Researcher: The target is a DUF2249 domain-containing protein from Oxalobacteraceae: MSAATAAAAFLDVSGLLPPEPMERILEALATLPPDMALQVLIDREPFPLYRVLERHAYRHRLTPRDDGRFDLAIQKRSCNEH

The starting nanobody, numbered sequentially rather than by an antibody scheme, is: EVQLVESGGGVVQPGGSLRLSCAASGFTFSDYEMSWVRQAPGKGPEWVSRIDSGGTLKYYADSVKGRFTISRDNSKNTLYLQMNSLRPEDTALYYCARWDPRSRVFASSSQGTLVTVSS

Co-folded model of the target and the binder:
């Protein structure tokens, strides 16, 4: 299997008070290349963010951790990724 | 072209040690804060450690404090992670990441190096 270069960014917003976690996520999304995934560690499920993600054609997956925090993966929808 | 290449992973028994390296090219390494991130099978990424551009300020996740040491050699464009007293829960893909001041995230385009801790 040929080696593949993974393009990913990590953002830890745990411990930050509202509205800073949402601001940091949106800032990162506005500047990252569209084929780069954003992996976020966050304290609470960010319900207000989901409307923004859908409006801008992002998909997301939220996975709860055992410690009560969440892993949030965000990727812009893309055609023809191979 | 930013490139980060990790090495030094392998299979070790609990209590063992490994030293990971991350060779950097395509940017001025000494200008950037760097970080180690790991991802265990089936789990999300976990921040492990970070180090400022000059190598003076070092930070660690609670789960690795006292066991892992981050360092850098700016003359060799290389980041290191010394891992001692390894535990099965340290099993993960480890990759290094560079601070990106525009997006304000740590970013990596590397494959990582696999560390497996099992008896």
């Amino acid at each position: 299997m040929s080696a593949a270069t993974a393009a990913a960014a990590f953002l830890d917003v745990s411990g930050l008070l509202p509205p800073e976690p949402m601001e940091r996520i949106l800032e990162a999304l506005a500047t990252l290349p569209p084929d780069m995934a954003l992996q976020v560690l966050i304290d609470r499920e960010p319900f207000p963010l989901y409307r923004v993600l859908e409006r801008h054609a992002y998909r997301h997956r939220l996975t709860p951790r055992d410690d009560g925090r969440f892993d949030l993966a965000i990727q812009k929808r893309s055609c023809n990724e191979h | 072209e930013v490139q980060l290449v990790e090495s030094g992973g392998g299979v070790v028994q609990p209590g063992g040690s490994l030293r990971l390296s991350c060779a950097a090219s395509g940017f001025t390494f000494s200008d950037y804060e760097m970080s180690w991130v790991r991802q265990a099978p089936g789990k999300g990424p976990e921040w492990v450690s970070r180090i400022d551009s000059g190598g003076t300020l070092k930070y660690y996740a609670d789960s690795v404090k006292g066991r892992f040491t981050i360092s850098r050699d700016n003359s060799k464009n290389t980041l290191y992670l010394q891992m001692n007293s390894l535990r099965p829960e340290d099993t993960a893909l480890y990759y290094c990441a560079r601070w990106d001041p525009r997006s304000r995230v740590f970013a990596s385009s590397s494959q990582g190096t696999l560390v497996t801790v099992s008896s």

Modeller: All structures and outcomes here are computed predictions, plausible but unconfirmed by measurement.

Researcher: Does the V105W variant, in the binder's CDR3 loop, enhance binding to the target?

Modeller: The starting design has no reliable pose, so Val105's contacts are unknown. No, the change is predicted to reduce binding, and we keep the start as the parent. The variant cannot be placed reliably either, so contacts offer no explanation.

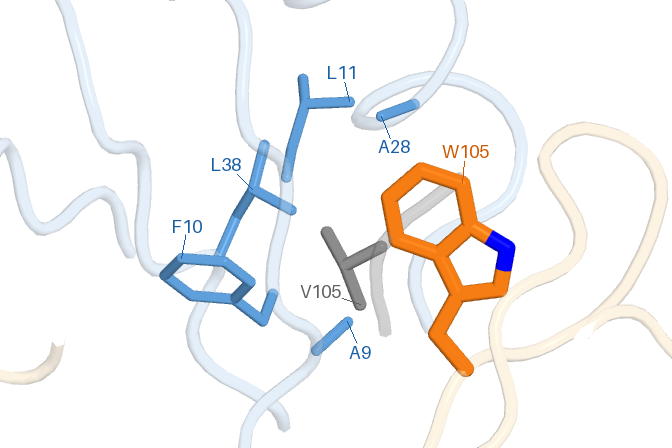
V105W near target Ala9, Phe10 and Leu11, with the old binder overlaid on the new pose, the old side chain gray, the new orange and target residues blue. Only one of the repeated predictions is pictured each time, with dashes for its possible hydrogen bonds; the discussion ignores those that don't recur across predictions.

Researcher: Next door, binder Phe106 also has no known contacts. With F106W, is binding tightened or loosened?

Modeller: Greatly tightened, by the look of the prediction, and this becomes the parent. A definite pose appears, with Trp106 resting against target Phe10 and their backbones hydrogen bonded. The larger ring may help anchor the loop along that target strand.

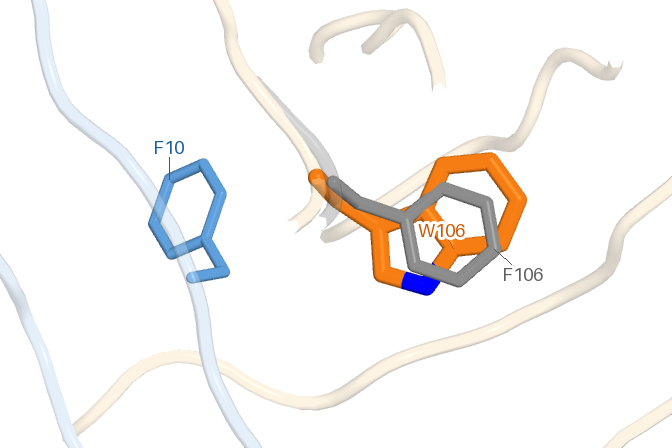
F106W beside target Phe10.

Researcher: Binder Arg104 forms a salt bridge with Glu27 on a target helix. It also lies against target Arg24, despite their like charges, with a hydrogen bond involving backbone. Is binding worse or better with R104K?

Modeller: Worse, as modelled. Lysine keeps only the hydrogen bond. Positive charge alone seems insufficient, perhaps because arginine's longer reach and flat tip let it engage both residues.

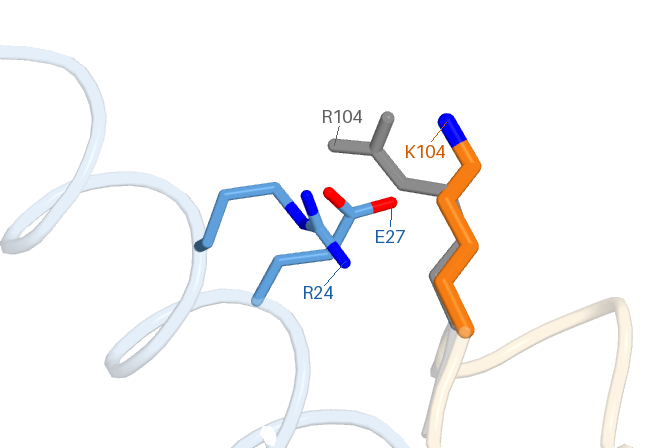
R104K with target Arg24 and Glu27.

Researcher: Asp100 in CDR3 just grazes target Leu32. What would you expect if D100N were applied?

Modeller: Expect much weaker binding, likely. Asn100 has no persistent target contact, and binder Pro45 loses its packing against target Gln39. The negative charge may support the loop's shape, though the contacts don't establish that.

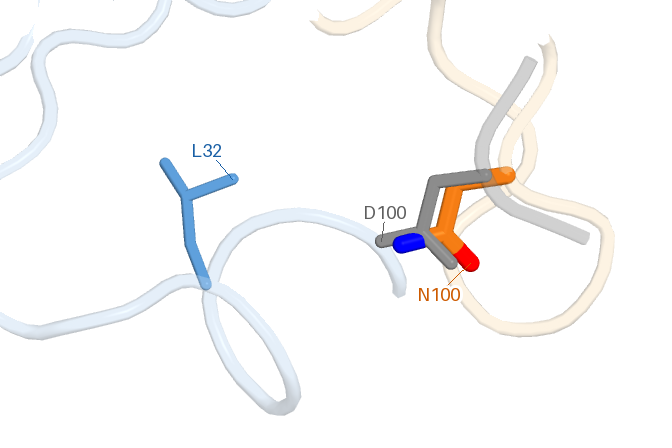
D100N with target Leu32.

Researcher: Does R104D, reversing the charge that faces target Arg24 and Glu27, strengthen or weaken the complex?

Modeller: It weakens the predicted complex sharply, leaving no dependable pose. Aspartate might seem a partner for Arg24, but it is short, gives up the existing salt bridge and probably repels Glu27.

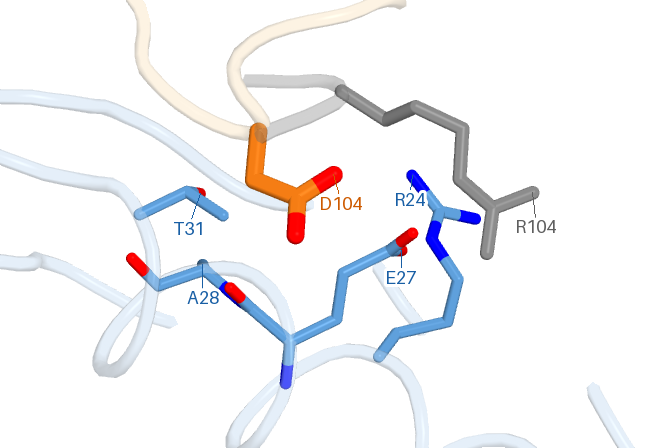
R104D overlaid on the parent's pose, near target Arg24 and Glu27.

Researcher: Ser103 in CDR3 touches target Leu32. Compared with the parent, has the S103A version improved binding?

Modeller: Yes, predicted binding has improved, so S103A joins F106W in the parent. Ala103 contacts both Thr31 and Leu32 of the target. A methyl group probably suits this largely nonpolar spot, where helix meets loop, better than a hydroxyl that needs a hydrogen bonding partner.

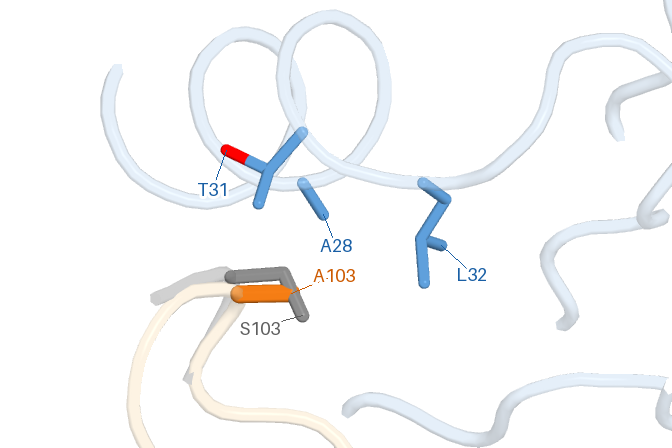
S103A with target Ala28, Thr31 and Leu32.

Researcher: Trp99, early in CDR3, only brushes target Arg24. Does the W99K variant enhance binding?

Modeller: No, it greatly reduces predicted binding, and the pose becomes uncertain. So faint a contact hardly explains that. The bulky ring may instead brace the binder's own loop.

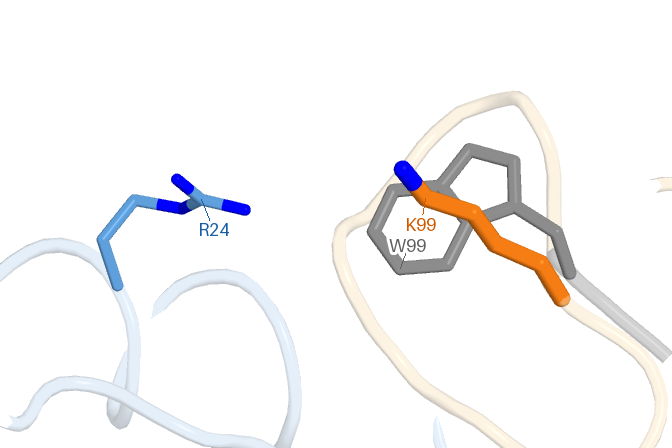
W99K with target Arg24.

Researcher: In the parent, Val105 nestles against target Ala9, Leu11 and Leu32. With V105A, is binding tightened or loosened?

Modeller: Loosened a great deal, going by the prediction. The binder no longer has a clear placement. Alanine lacks two of valine's carbons and probably leaves this hydrophobic patch underfilled.

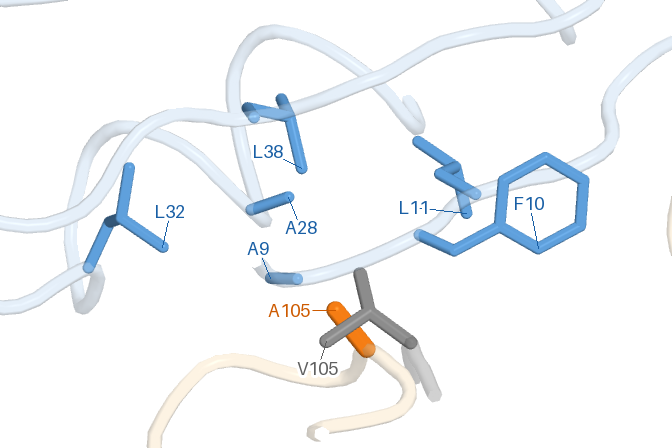
V105A among target Ala9, Leu11 and Leu32.

Researcher: Binder Trp106 meets target Phe10 through packing and backbone pairing. Does W106F strengthen or weaken the complex now that Ala103 is present?

Modeller: It weakens it greatly in the model, and the well-defined pose is lost. Ala103 apparently cannot compensate for the smaller ring, so an aromatic side chain alone seems insufficient at 106.

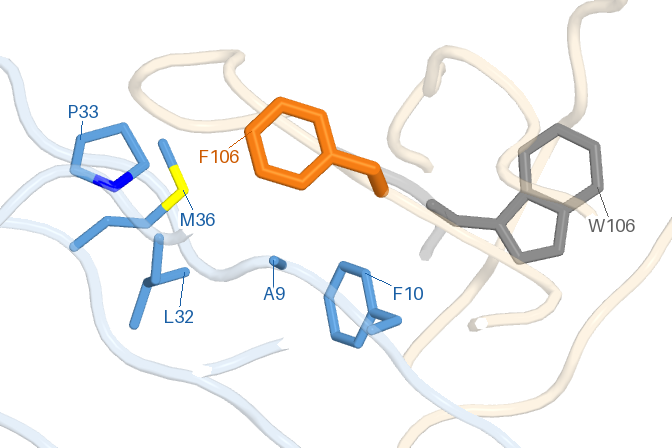
W106F with target Phe10, Leu32 and Met36.

Researcher: Ser108, at the end of CDR3, shares a backbone hydrogen bond with target Ala8. Has the S108D version improved binding over the parent?

Modeller: No, computed binding has declined steeply, with no trustworthy pose. Aspartate could in principle make the same backbone bond, so its charge or extra bulk may fit poorly beside this alanine-rich stretch.

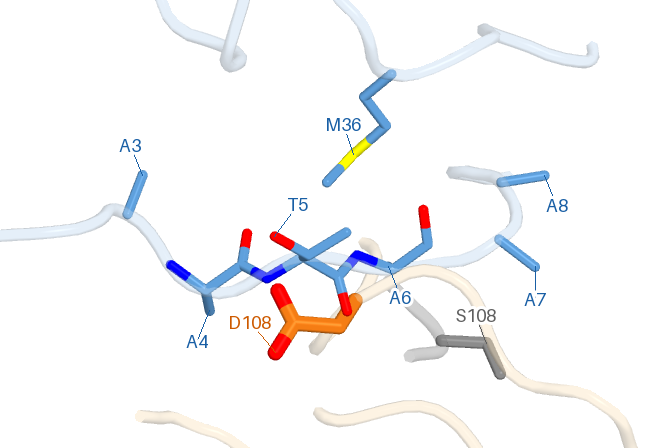
S108D overlaid on the parent's pose, near target Ala6, Ala7 and Ala8.

Researcher: V105I adds one carbon where the binder's valine meets target Ala9, Leu11 and Leu32. Is binding worse or better?

Modeller: Far worse, the prediction says. Isoleucine touches the same residues, so the contacts don't explain the drop. With alanine also faring poorly, I infer a site with a narrow tolerance for size.

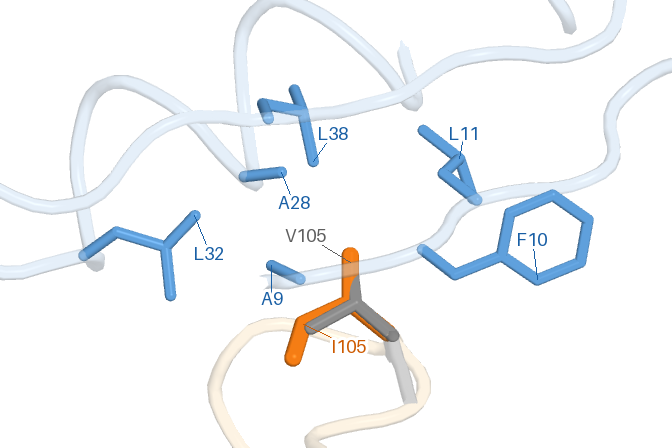
V105I among target Ala9, Leu11 and Leu32.

Researcher: What would you expect if V105D were applied at that same nonpolar patch?

Modeller: Expect much weaker binding, probably. No convincing pose emerges. Aspartate is close to valine in size, but burying its charge among hydrocarbon side chains would strip away water without supplying a partner.

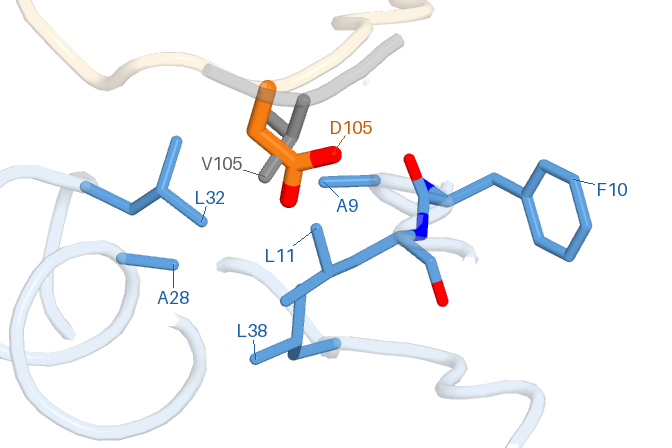
V105D overlaid on the parent's pose, among target Ala9, Leu11 and Leu32.

Researcher: Does R104Q, putting a neutral amide where the binder's arginine meets target Arg24 and Glu27, strengthen or weaken the complex?

Modeller: It weakens it, as predicted by the model. Gln104 retains the hydrogen bond and packing with Arg24, and binder Ser110 gains a backbone bond to target Ala6. Losing the Glu27 salt bridge seems to outweigh both that gain and the relief from like charges.

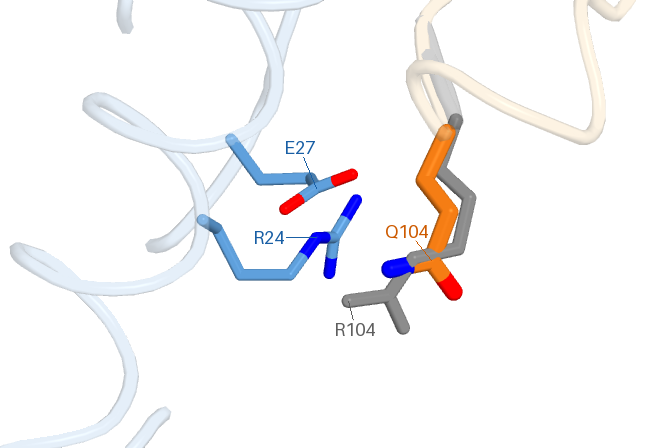
R104Q with target Arg24 and Glu27.

Researcher: S108G removes the side chain where the binder's backbone pairs with target Ala8. Has this version improved binding over the parent?

Modeller: No, modelled binding has declined greatly. Gly108 keeps the bond, so that contact doesn't account for the loss. Glycine's flexibility may make the segment costlier to hold in place.

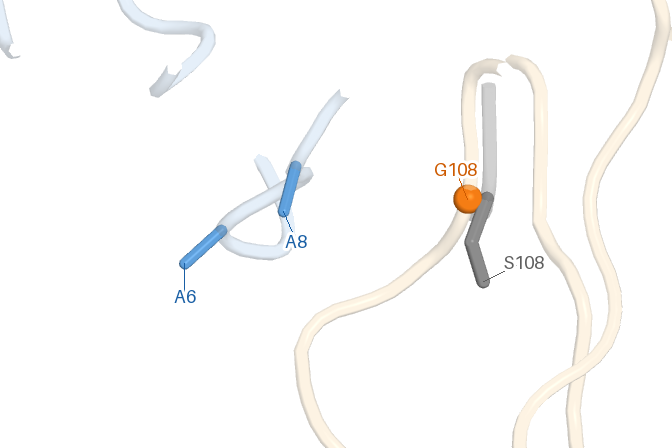
S108G with target Ala6 and Ala8.

Researcher: Binder Trp99 has only that glancing contact with target Arg24. Does the W99E variant enhance binding?

Modeller: No, it is predicted to reduce binding severely. Although glutamate could complement arginine, the pose is unresolved. Both charges fare badly at 99, which suggests that losing the ring is what matters.

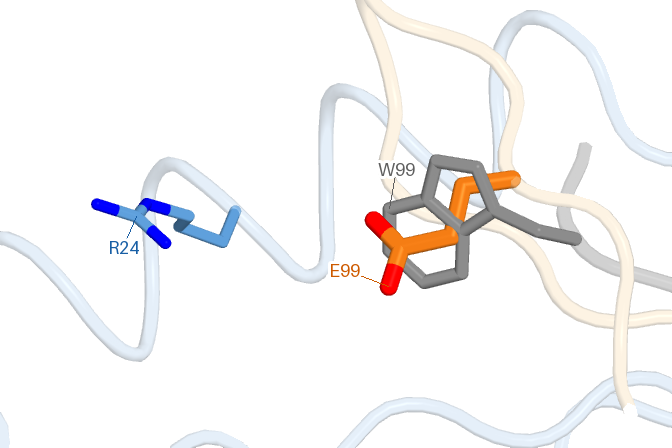
W99E with target Arg24.

Researcher: With R104Y, an aromatic ring replaces the arginine that contacts target Arg24 and Glu27. Is binding tightened or loosened?

Modeller: Much loosened, by the look of the model, and no firm pose remains. Tyrosine cannot form the salt bridge, and its rigid ring may fit this helix less easily than flexible lysine or glutamine.

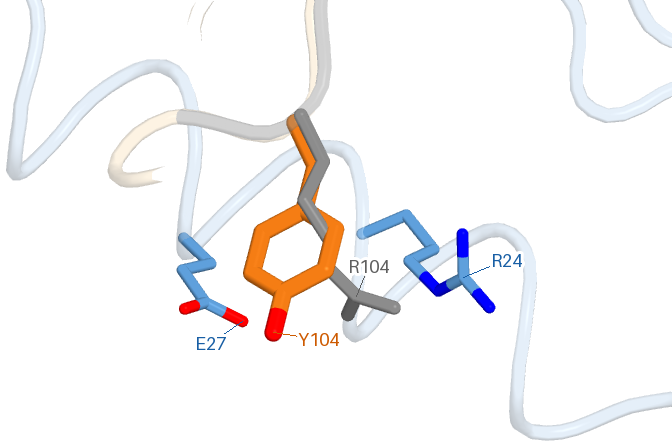
R104Y with target Arg24 and Glu27.

Researcher: Lys58, at the edge of the binder's CDR2, has no lasting target contact. Is binding worse or better with K58I?

Modeller: Better, as computed, and the change is kept. Ile58 makes no lasting contact either. Elsewhere, binder Gln39 gains a hydrogen bond to target Gln39, the backbone of binder Gly44 bonds to target Asp71, and binder Trp47 settles against target Phe10. The effect looks indirect, perhaps because isoleucine favors strand structure and subtly adjusts the framework.

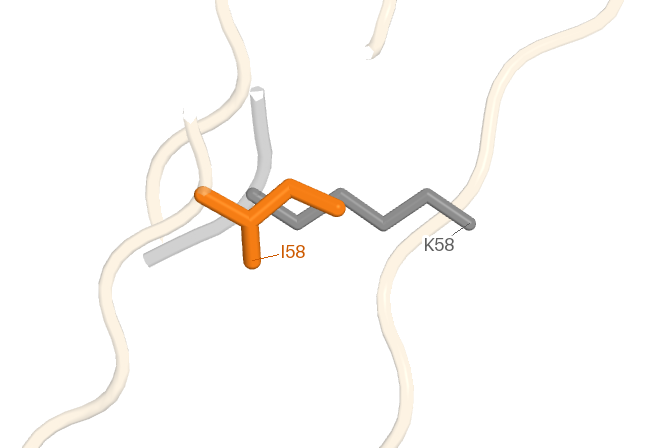
K58I, with no target residue near enough to be drawn.

Researcher: Which design is best overall?

Modeller: The one combining F106W, S103A and K58I, which has a confidently modelled interface and far better predicted binding than the start: EVQLVESGGGVVQPGGSLRLSCAASGFTFSDYEMSWVRQAPGKGPEWVSRIDSGGTLIYYADSVKGRFTISRDNSKNTLYLQMNSLRPEDTALYYCARWDPRARVWASSSQGTLVTVSS

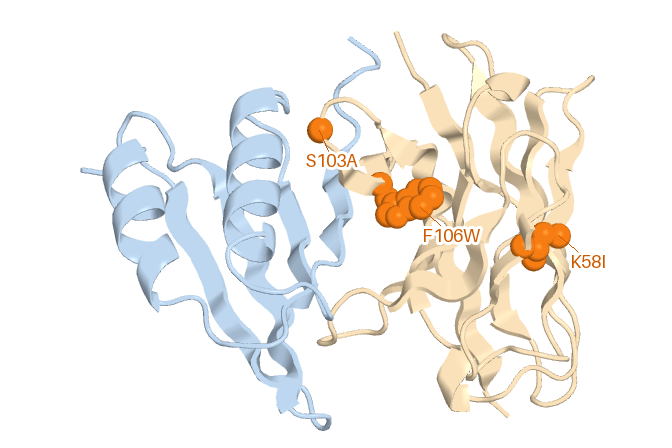
The whole final complex, with the target pale blue, the binder pale orange and the side chains changed by K58I, S103A and F106W as orange spheres.

Researcher: What does this target want from a binder?

Modeller: The predictions favor a CDR3 that pairs with the target's strand, through the backbones of Trp106 at target Phe10 and Ser108 at target Ala8. They favor tryptophan over phenylalanine at 106, and serine over glycine or aspartate at 108. Nearby, they prefer a small nonpolar alanine at 103, arginine at 104 to reach target Glu27, and valine at 105 to fit target Ala9, Leu11 and Leu32.

The binder's framework also contributes, with Val37, Pro45, Trp47 and Tyr95 surrounding target Phe10, though no design varies them. Away from the interface, isoleucine is preferred to lysine at 58.

The predictions argue against resizing or charging binder Val105, replacing Arg104, or treating Trp99 and Asp100 as expendable because they scarcely reach the target.